# Fitting an antibody to ribosome-independent surface chemistry: RNA-binding protein S4

This site on the bacterial RNA-binding protein S4 sets greasy side chains among lysines, arginines and acidic residues. An antibody must cover the nonpolar surface while leaving each nearby charge with a partner or access to water.

Target sequence: MEIIEFELKDEYIELNKLLKFTGVCDTGGDAKMSIDQGLVKYNNQVETQRRKKVRKGDTIQFQQYQIEIR

Starting antibody Fv: VH: QVQLQQSGPRLVRPSQTLSLTCAISGDSVSNSYVEWSWIRQSPSRGLEWLGRTNFNYRPGNDYAVSVKSRITVNPDTSRNQFTLQLNSVTPEDTALYYCARLDMVSEPLSDAFDYWGQGTLVTVSS VL: QSALTQPASVSGSPGQSITISCTGTSSDGVDYDSISWYQQHPDKAPKVLLYEVSKRPSGVSSRFSGSKSGNTASLTISGLQAEDQADYHCSSEASSRTWVFGGGTKLTVL

Predicted structure:
Amino acid sequence: MEIIEFELKDEYIELNKLLKFTGVCDTGGDAKMSIDQGLVKYNNQVETQRRKKVRKGDTIQFQQYQIEIR
Amino acid sequence: QVQLQQSGPRLVRPSQTLSLTCAISGDSVSNSYVEWSWIRQSPSRGLEWLGRTNFNYRPGNDYAVSVKSRITVNPDTSRNQFTLQLNSVTPEDTALYYCARLDMVSEPLSDAFDYWGQGTLVTVSS
Amino acid sequence: QSALTQPASVSGSPGQSITISCTGTSSDGVDYDSISWYQQHPDKAPKVLLYEVSKRPSGVSSRFSGSKSGNTASLTISGLQAEDQADYHCSSEASSRTWVFGGGTKLTVL
């Protein structure tokens, strides 16, 4: 599991944008498709909301990646 | 207020390298929330994205397939600018060249080129 | 050749509404939820009109609206004005980690 520490500068970031911005997904379209297909976990639970608001302290898992929000 | 100011030669001979510079004010080339791109425009091809550089979690460069073997985009943090180098140019590279900022993540504008340079018309001919 | 097809030209009279289409294919890898639209007057750089299909930046008139259906995005200009005469471009990210633009549409206001 590869750990990515993401420094959140705003109150939140939408899940689909986080996946694109961190590079775990190549494009916004790839990010949206992966979320729709149930391939992404938000705080250890499958998340299907593309625009789920992600905040400090949250953890995202996708493929070999774990994104920790600080 | 973000502004992008372009500079560079307007005439380049075939087989030479086209070099352009985009100076940034009101933002930093190292801003991790944005990407810095070169886009060109010609009557025959319209707007054509060429490539980008960035300082986000996926740092580095991505280039359009059509120019990938000939293009380099470089940031210069000390001068707060980024450059385009396009090698081995032909008359097909004659175009109006723009630099532009892409905001990747946040409101008010995501996934759009929100600031553009003034454009530089580059002619490739002997 | 552009992955996104736009009509080469459209025309309308002042006060009318017009629509400009931006169409790709089902396998082109283009993100149709992130389509942006740009207005470009002669000798000027493009200016963003819409992002994420239908969102307007601050300062852009509500006469500009956007929608999508499948592989087609649409820009609608209502209450057409002489100053709307310009070129219009659609754009979005493609699955090859690149950006693509439509071929552009020249709007003439008659």
């Amino acid at each position: 599991m590869e750990i990515i520490e993401f420094e959140l500068k705003d109150e939140y970031i939408e899940l689909n944008k986080l996946l694109k911005f961190t590079g775990v997904c190549d494009t916004g379209g790839d990010a949206k498709m992966s979320i729709d297909q149930g391939l992404v976990k938000y705080n250890n639970q499958v998340e299907t909301q593309r625009r789920k608001k992600v905040r400090k302290g949250d953890t995202i898992q996708f493929q070999q990646y774990q994104i920790e929000i600080r | 207020q973000v502004q992008l100011q372009q500079s560079g030669p307007r005439l380049v001979r075939p087989s030479q390298t086209l070099s352009l510079t985009c100076a940034i004010s009101g933002d930093s080339v190292s801003n991790s929330y944005v990407e810095w791109s070169w886009i060109r425009q010609s009557p025959s091809r319209g707007l054509e994205w060429l490539g980008r550089t960035n300082f986000n979690y996926r740092p580095g460069n991505d280039y359009a397939v059509s120019v990938k073997s000939r293009i380099t985009v470089n940031p210069d943090t000390s001068r707060n600018q980024f450059t385009l180098q396009l090698n081995s140019v032909t008359p097909e590279d004659t175009a109006l060249y723009y630099c532009a900022r892409l905001d990747m993540v946040s409101e008010p504008l995501s996934d759009a080129f929100d600031y553009w340079g003034q454009g530089t018309l580059v002619t490739v001919s002997s | 050749q552009s992955a996104l097809t736009q009509p080469a030209s459209v025309s309308g009279s002042p006060g009318q509404s017009i629509t400009i289409s931006c169409t790709g294919t089902s396998s082109d890898g283009v993100d149709y939820d992130s389509i942006s639209w740009y207005q470009q007057h002669p000798d000027k750089a493009p200016k963003v009109l819409l992002y994420e299909v239908s969102k307007r930046p601050s300062g852009v008139s509500s006469r500009f609206s956007g929608s999508k259906s499948g592989n087609t995005a649409s820009l609608t200009i209502s209450g057409l004005q002489a100053e709307d005469q310009a070129d219009y471009h659609c754009s979005s990210e493609a699955s090859s980690r690149t950006w693509v633009f439509g071929g552009g549409t020249k709007l003439t206001v008659l």

Every structure and effect described here comes from computed predictions of the interface rather than measurement. Antibody residues are marked heavy or light, and numbering is sequential along each chain.

## 1. Light E93M

Light E93 in CDR-L3 pairs with target K20, rests against T27 and hydrogen-bonds to the G28 backbone. The mutant is predicted to be affinity-lowering. No reliable pose emerges, but methionine's inability to form the salt bridge is a plausible cause.

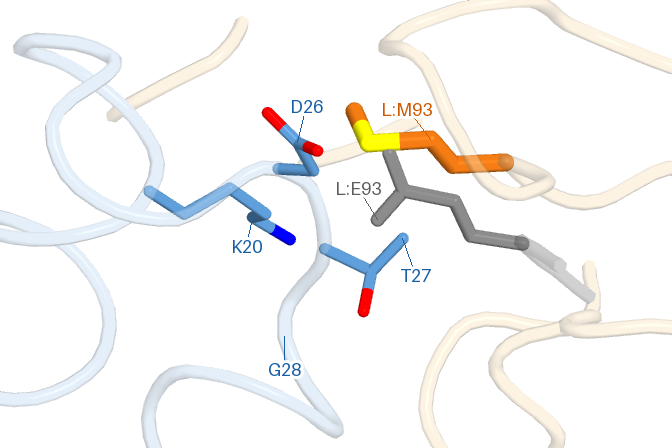
Light E93M is shown with the old side chain gray, the new one orange and target K20, D26, T27 and G28 blue. In every panel, a dashed line is a polar contact in that particular model; a bond that most other predictions lack is treated as absent in the text.

## 2. Heavy N56G + heavy Y57F + light S96A

In CDR-H2, heavy N56 touches target F21, while heavy Y57 meets F6, F21, T22 and the E5 and E7 backbone. Light S96 has no steady partner. With these swaps, predicted affinity falls. The pose is uncertain, and no single swap can be blamed.

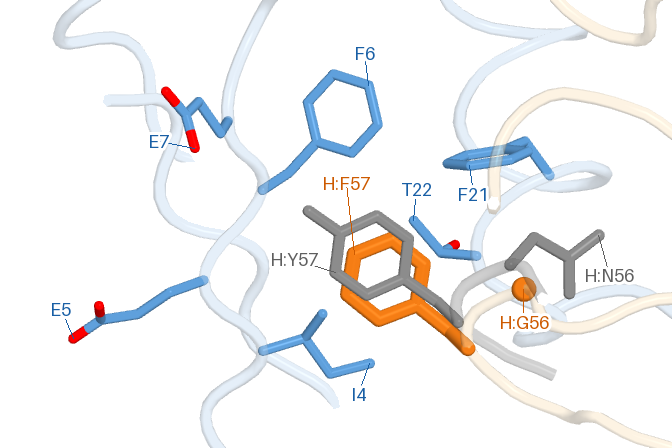
Heavy N56G + Y57F appears with target E5, F6, E7, F21 and T22.

## 3. Light K55A

Light K55 in CDR-L2 lies near the similarly charged target R51. Versus the starting design, the mutant is predicted to bind equally well, and it is not kept. Alanine makes no lasting contact, so the repulsion it removes is probably minor.

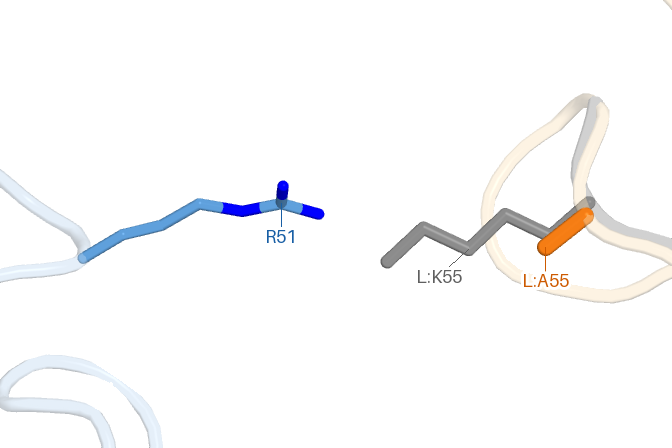
Light K55A appears with target R51.

## 4. Heavy N56P + heavy D111G + light S34D

Heavy N56 touches target F21, heavy D111 pairs with K20, and light S34 grazes K32. The mutant is modelled as affinity-preserving and is set aside. Both heavy-chain contacts vanish, while light D34 forms a salt bridge with target K32. Gains may offset losses.

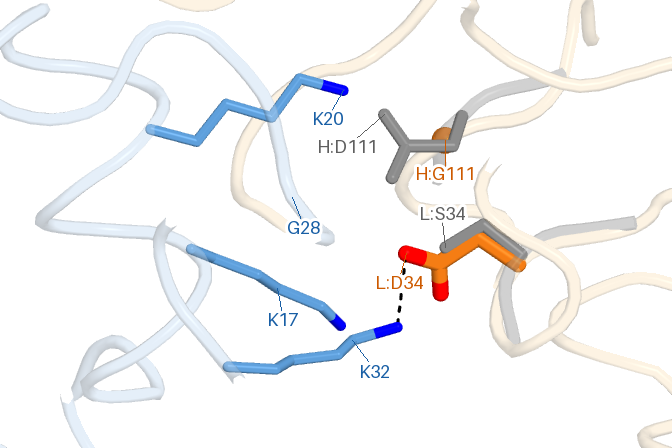
Light S34D + heavy D111G appears with target K17, K20, G28 and K32.

## 5. Heavy Y33K + light R97H + light W99F

Heavy Y33 lies against target K9 and F21, light R97 pairs with D26, and light W99 brushes K20. These swaps make predicted affinity fall sharply. No dependable pose results; losing an aromatic contact and a salt bridge together may be responsible.

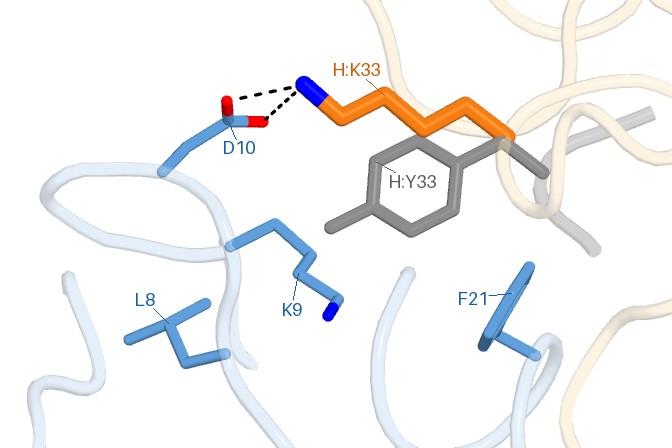
Heavy Y33K appears with target L8, K9, D10 and F21.

## 6. Heavy S32K

Heavy S32 in CDR-H1 only skims target K9 and F21. Versus the starting design, the mutant is predicted to bind more strongly and becomes the best design so far. Lysine reaches target E7, and this salt bridge likely explains the gain, although other polar contacts also rearrange.

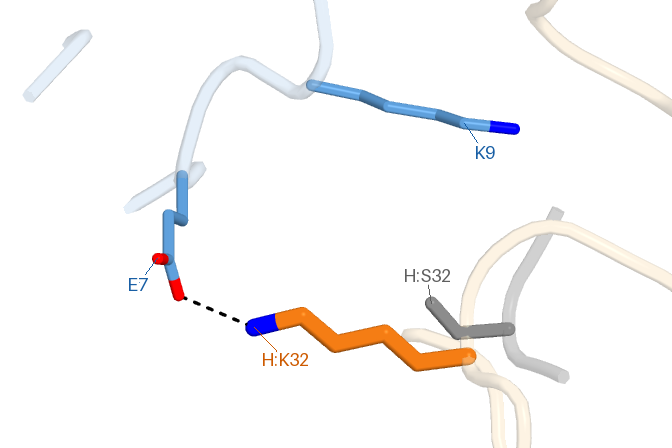
Heavy S32K appears with target E7 and K9.

## 7. Light S34E

Light S34 in CDR-L1 scarcely reaches target K32. The swap is computed to be affinity-enhancing and is kept. Glutamate bridges target K32 and R51, so its charge and reach appear to suit this basic patch. Elsewhere, heavy D103 gains a salt bridge with target K9.

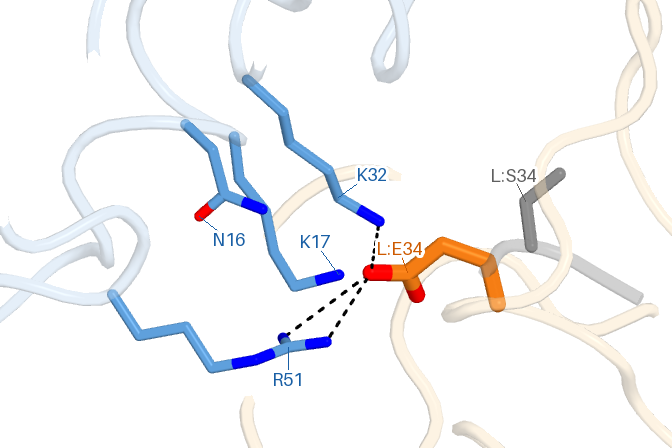
Light S34E appears with target N16, K17, K32 and R51.

## 8. Heavy M104E

Heavy M104 in CDR-H3 rests on target F21. With this swap, expected affinity falls. Glutamate only grazes target K17, K20 and F21, apparently giving up nonpolar contact without finding a charge partner in this pose.

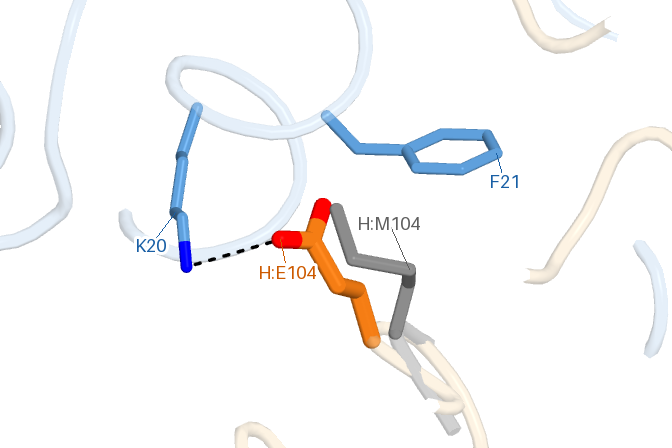
Heavy M104E appears with target K20 and F21.

## 9. Heavy Y57F + light P57A + light W99Q

Heavy Y57 contacts target F6, F21 and the E7 backbone. Light P57 has no stable contact, and light W99 brushes target K20. Versus the best design so far, the mutant is predicted to bind more weakly. Phenylalanine keeps the ring packing but lacks the hydrogen bond, and heavy D103 loses target K9. Either loss could contribute.

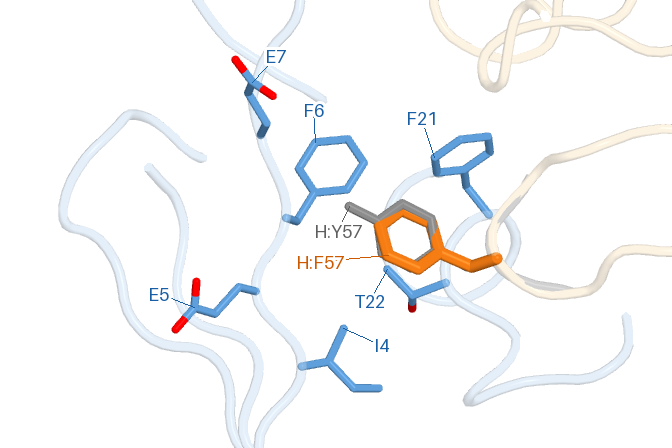
Heavy Y57F appears with target F6, E7, F21 and T22.

## 10. Heavy Y33E + light D31A + light E93Q

Heavy Y33 contacts target E7, K9 and F21, while light D31 and E93 pair with target K32 and K20, respectively. The mutant is predicted to be affinity-lowering. Light Q93 still hydrogen-bonds to target K20, but light A31 disengages and heavy E33 makes only glancing contact. Lost ring packing and salt bridges, including that of heavy K32, probably add up.

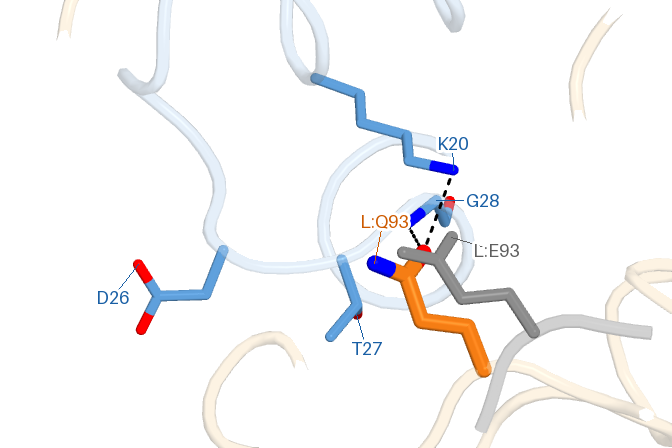
Light E93Q appears with target K20, D26, T27 and G28.

## 11. Heavy Y57F + M104P

Both old residues touch target F21, and heavy Y57 also meets F6 and the E7 backbone. With these swaps, modelled affinity holds steady, and neither is kept. Proline retains the F21 contact, while phenylalanine spreads across target I4, E5, F6, F21 and T22. The tyrosine hydroxyl seems dispensable in this setting.

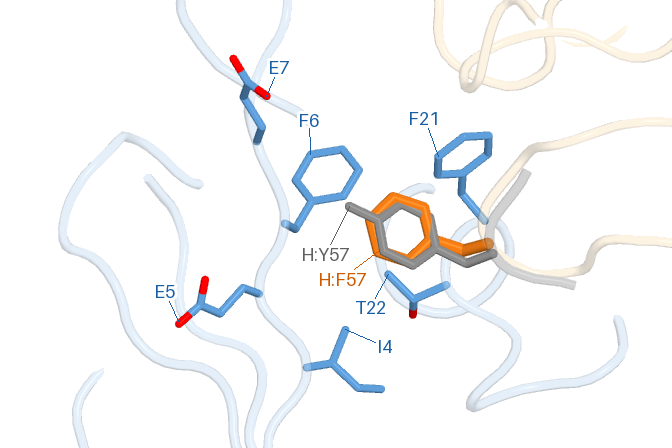
Heavy Y57F appears with target I4, E5, F6, E7, F21 and T22.

## 12. Heavy D103W + M104E + L109Y

In CDR-H3, heavy D103 pairs with target K9, heavy M104 touches F21, and heavy L109 has no steady partner. Versus the best design so far, the mutant is predicted to be the stronger binder, and all three swaps carry forward.

The pose shifts. Heavy W103 covers target K20 and F21, and heavy E104 takes over the K9 salt bridge. Heavy Y109 lies against target F6, I13, K17 and F21 and hydrogen-bonds to the K9 backbone. The glutamate that was unfavorable alone may fit now because it has a partner and the new rings supply the packing.

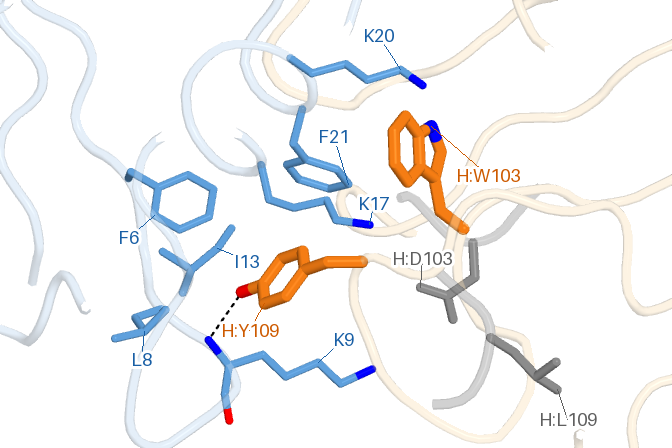
Heavy D103W + L109Y appears with target F6, K9, I13, K17, K20 and F21, with the old binder overlaid on the new pose.

## 13. Light D31G + W99E

Light D31 touches target G28 and G29 and pairs with K32, while light W99 now lacks a steady contact. The mutant is computed to be affinity-enhancing and is kept. Neither new residue engages the target, but light Y32 settles against target G29 and K32. Glycine may let the loop adjust, though neither swap is tested alone.

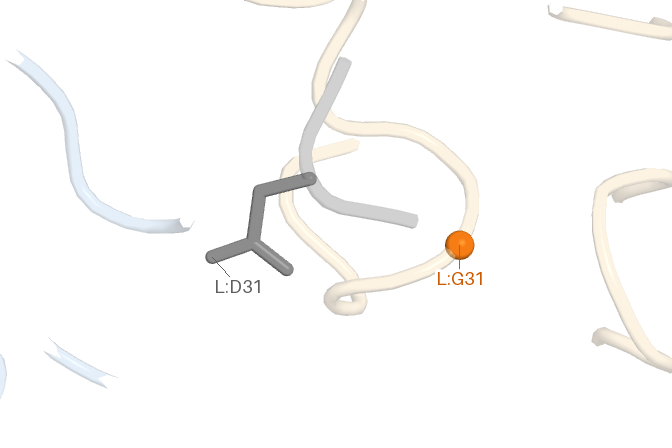
Light D31G is shown with the old binder overlaid on the new pose and no target residue near enough to draw.

## 14. Heavy L102I

Heavy L102 in CDR-H3 has no lasting target contact. With this swap, predicted affinity holds steady, and leucine stays. Isoleucine also finds no partner, which probably explains the tolerance, although heavy Y109 loses its backbone hydrogen bond to target K17.

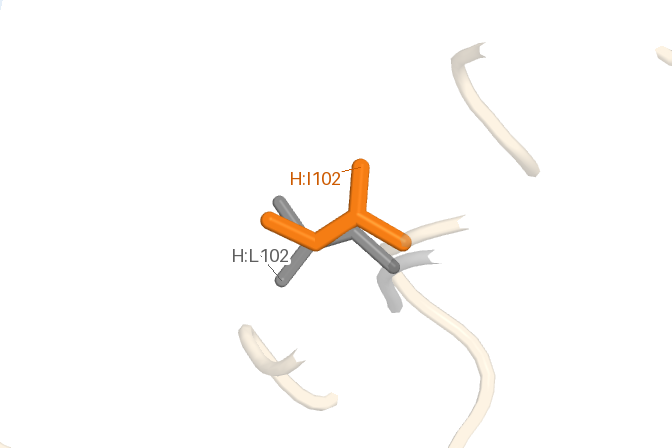
Heavy L102I is shown with no target residue near enough to draw.

## 15. Heavy L102I + light V53A + light K55S

Heavy L102 and light V53 lack steady contacts, and light K55 sits near target K17 and R51. Versus the best design so far, the mutant is expected to bind more weakly. None of the new residues engages the target, and heavy W103 loses its packing against target K20 and F21. That indirect loss may outweigh any relief of repulsion.

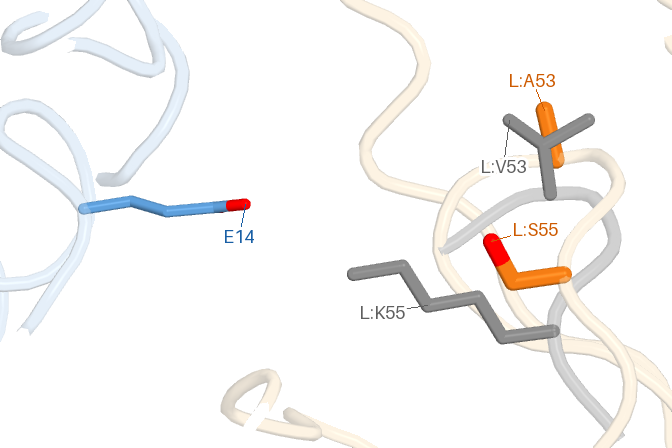
Light V53A + K55S appears with target E14.

## 16. Heavy W103D

Heavy W103 covers target K20 and F21, and this swap restores the original aspartate. The mutant is predicted to be strongly affinity-lowering. Aspartate merely brushes target K9, heavy E104 loses its salt bridge, and heavy Y109 leaves target F6. Tryptophan therefore seems to support the whole loop arrangement.

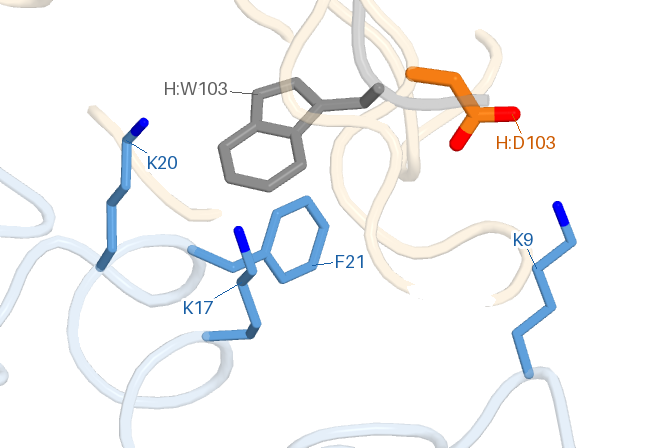
Heavy W103D appears with target K9, K17, K20 and F21.

## 17. Heavy N56S + heavy L102I + light V53A

Heavy N56 touches target F21, while the other two residues have no stable partner. With these swaps, predicted affinity rises, and all three are kept. None of the new side chains makes a steady target contact, so the contacts leave this gain unexplained.

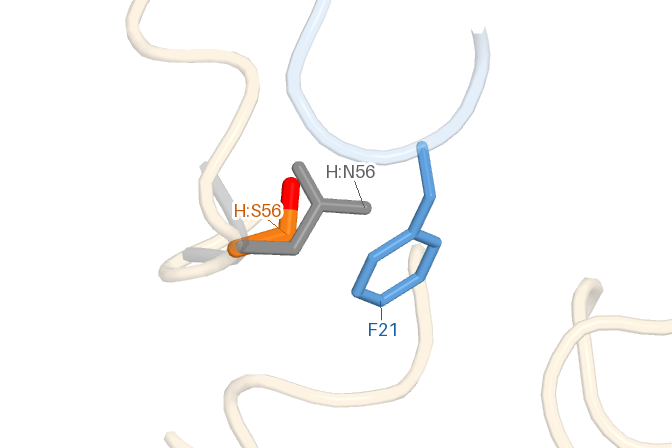
Heavy N56S appears with target F21.

## What this target wants from a binder

Mutant 17 is the best design overall, with a confidently modelled interface and far better predicted binding than the start. It carries heavy S32K + N56S + L102I + D103W + M104E + L109Y and light D31G + S34E + V53A + W99E.

Final sequence: VH: QVQLQQSGPRLVRPSQTLSLTCAISGDSVSNKYVEWSWIRQSPSRGLEWLGRTNFSYRPGNDYAVSVKSRITVNPDTSRNQFTLQLNSVTPEDTALYYCARIWEVSEPYSDAFDYWGQGTLVTVSS VL: QSALTQPASVSGSPGQSITISCTGTSSDGVGYDEISWYQQHPDKAPKVLLYEASKRPSGVSSRFSGSKSGNTASLTISGLQAEDQADYHCSSEASSRTEVFGGGTKLTVL

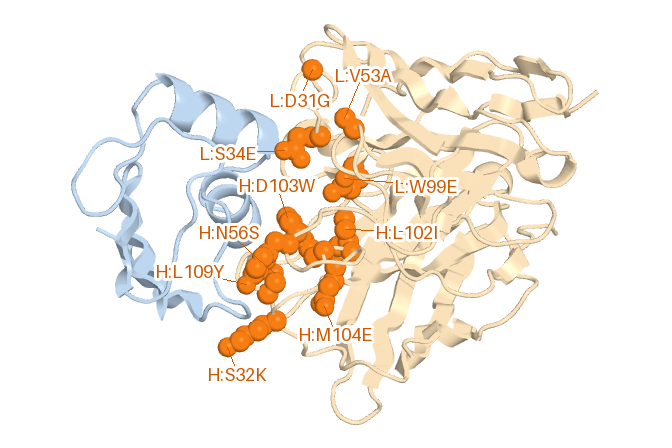
The final complex shows the target in pale blue, the binder in pale orange and the changed side chains as orange spheres.

The predictions favor aromatic side chains at heavy 33, 57, 103 and 109, gathered around target F21. The clearest single-swap evidence among them is for heavy W103.

Around that core, they favor complementary charges. Heavy K32 faces target E7 and light E34 faces target K20 and K32, and each swap improves predicted binding on its own. Heavy E104 pairs with target K9, light E93 and heavy D111 with K20, light E52 with K17, and light R97 with D26.

The predictions argue against replacing core rings with charged residues, making light 93 nonpolar, or trading packing for a charge that has no partner. They also favor judging swaps in context, since heavy M104E lowers predicted affinity alone yet belongs to the best design once its neighbors change.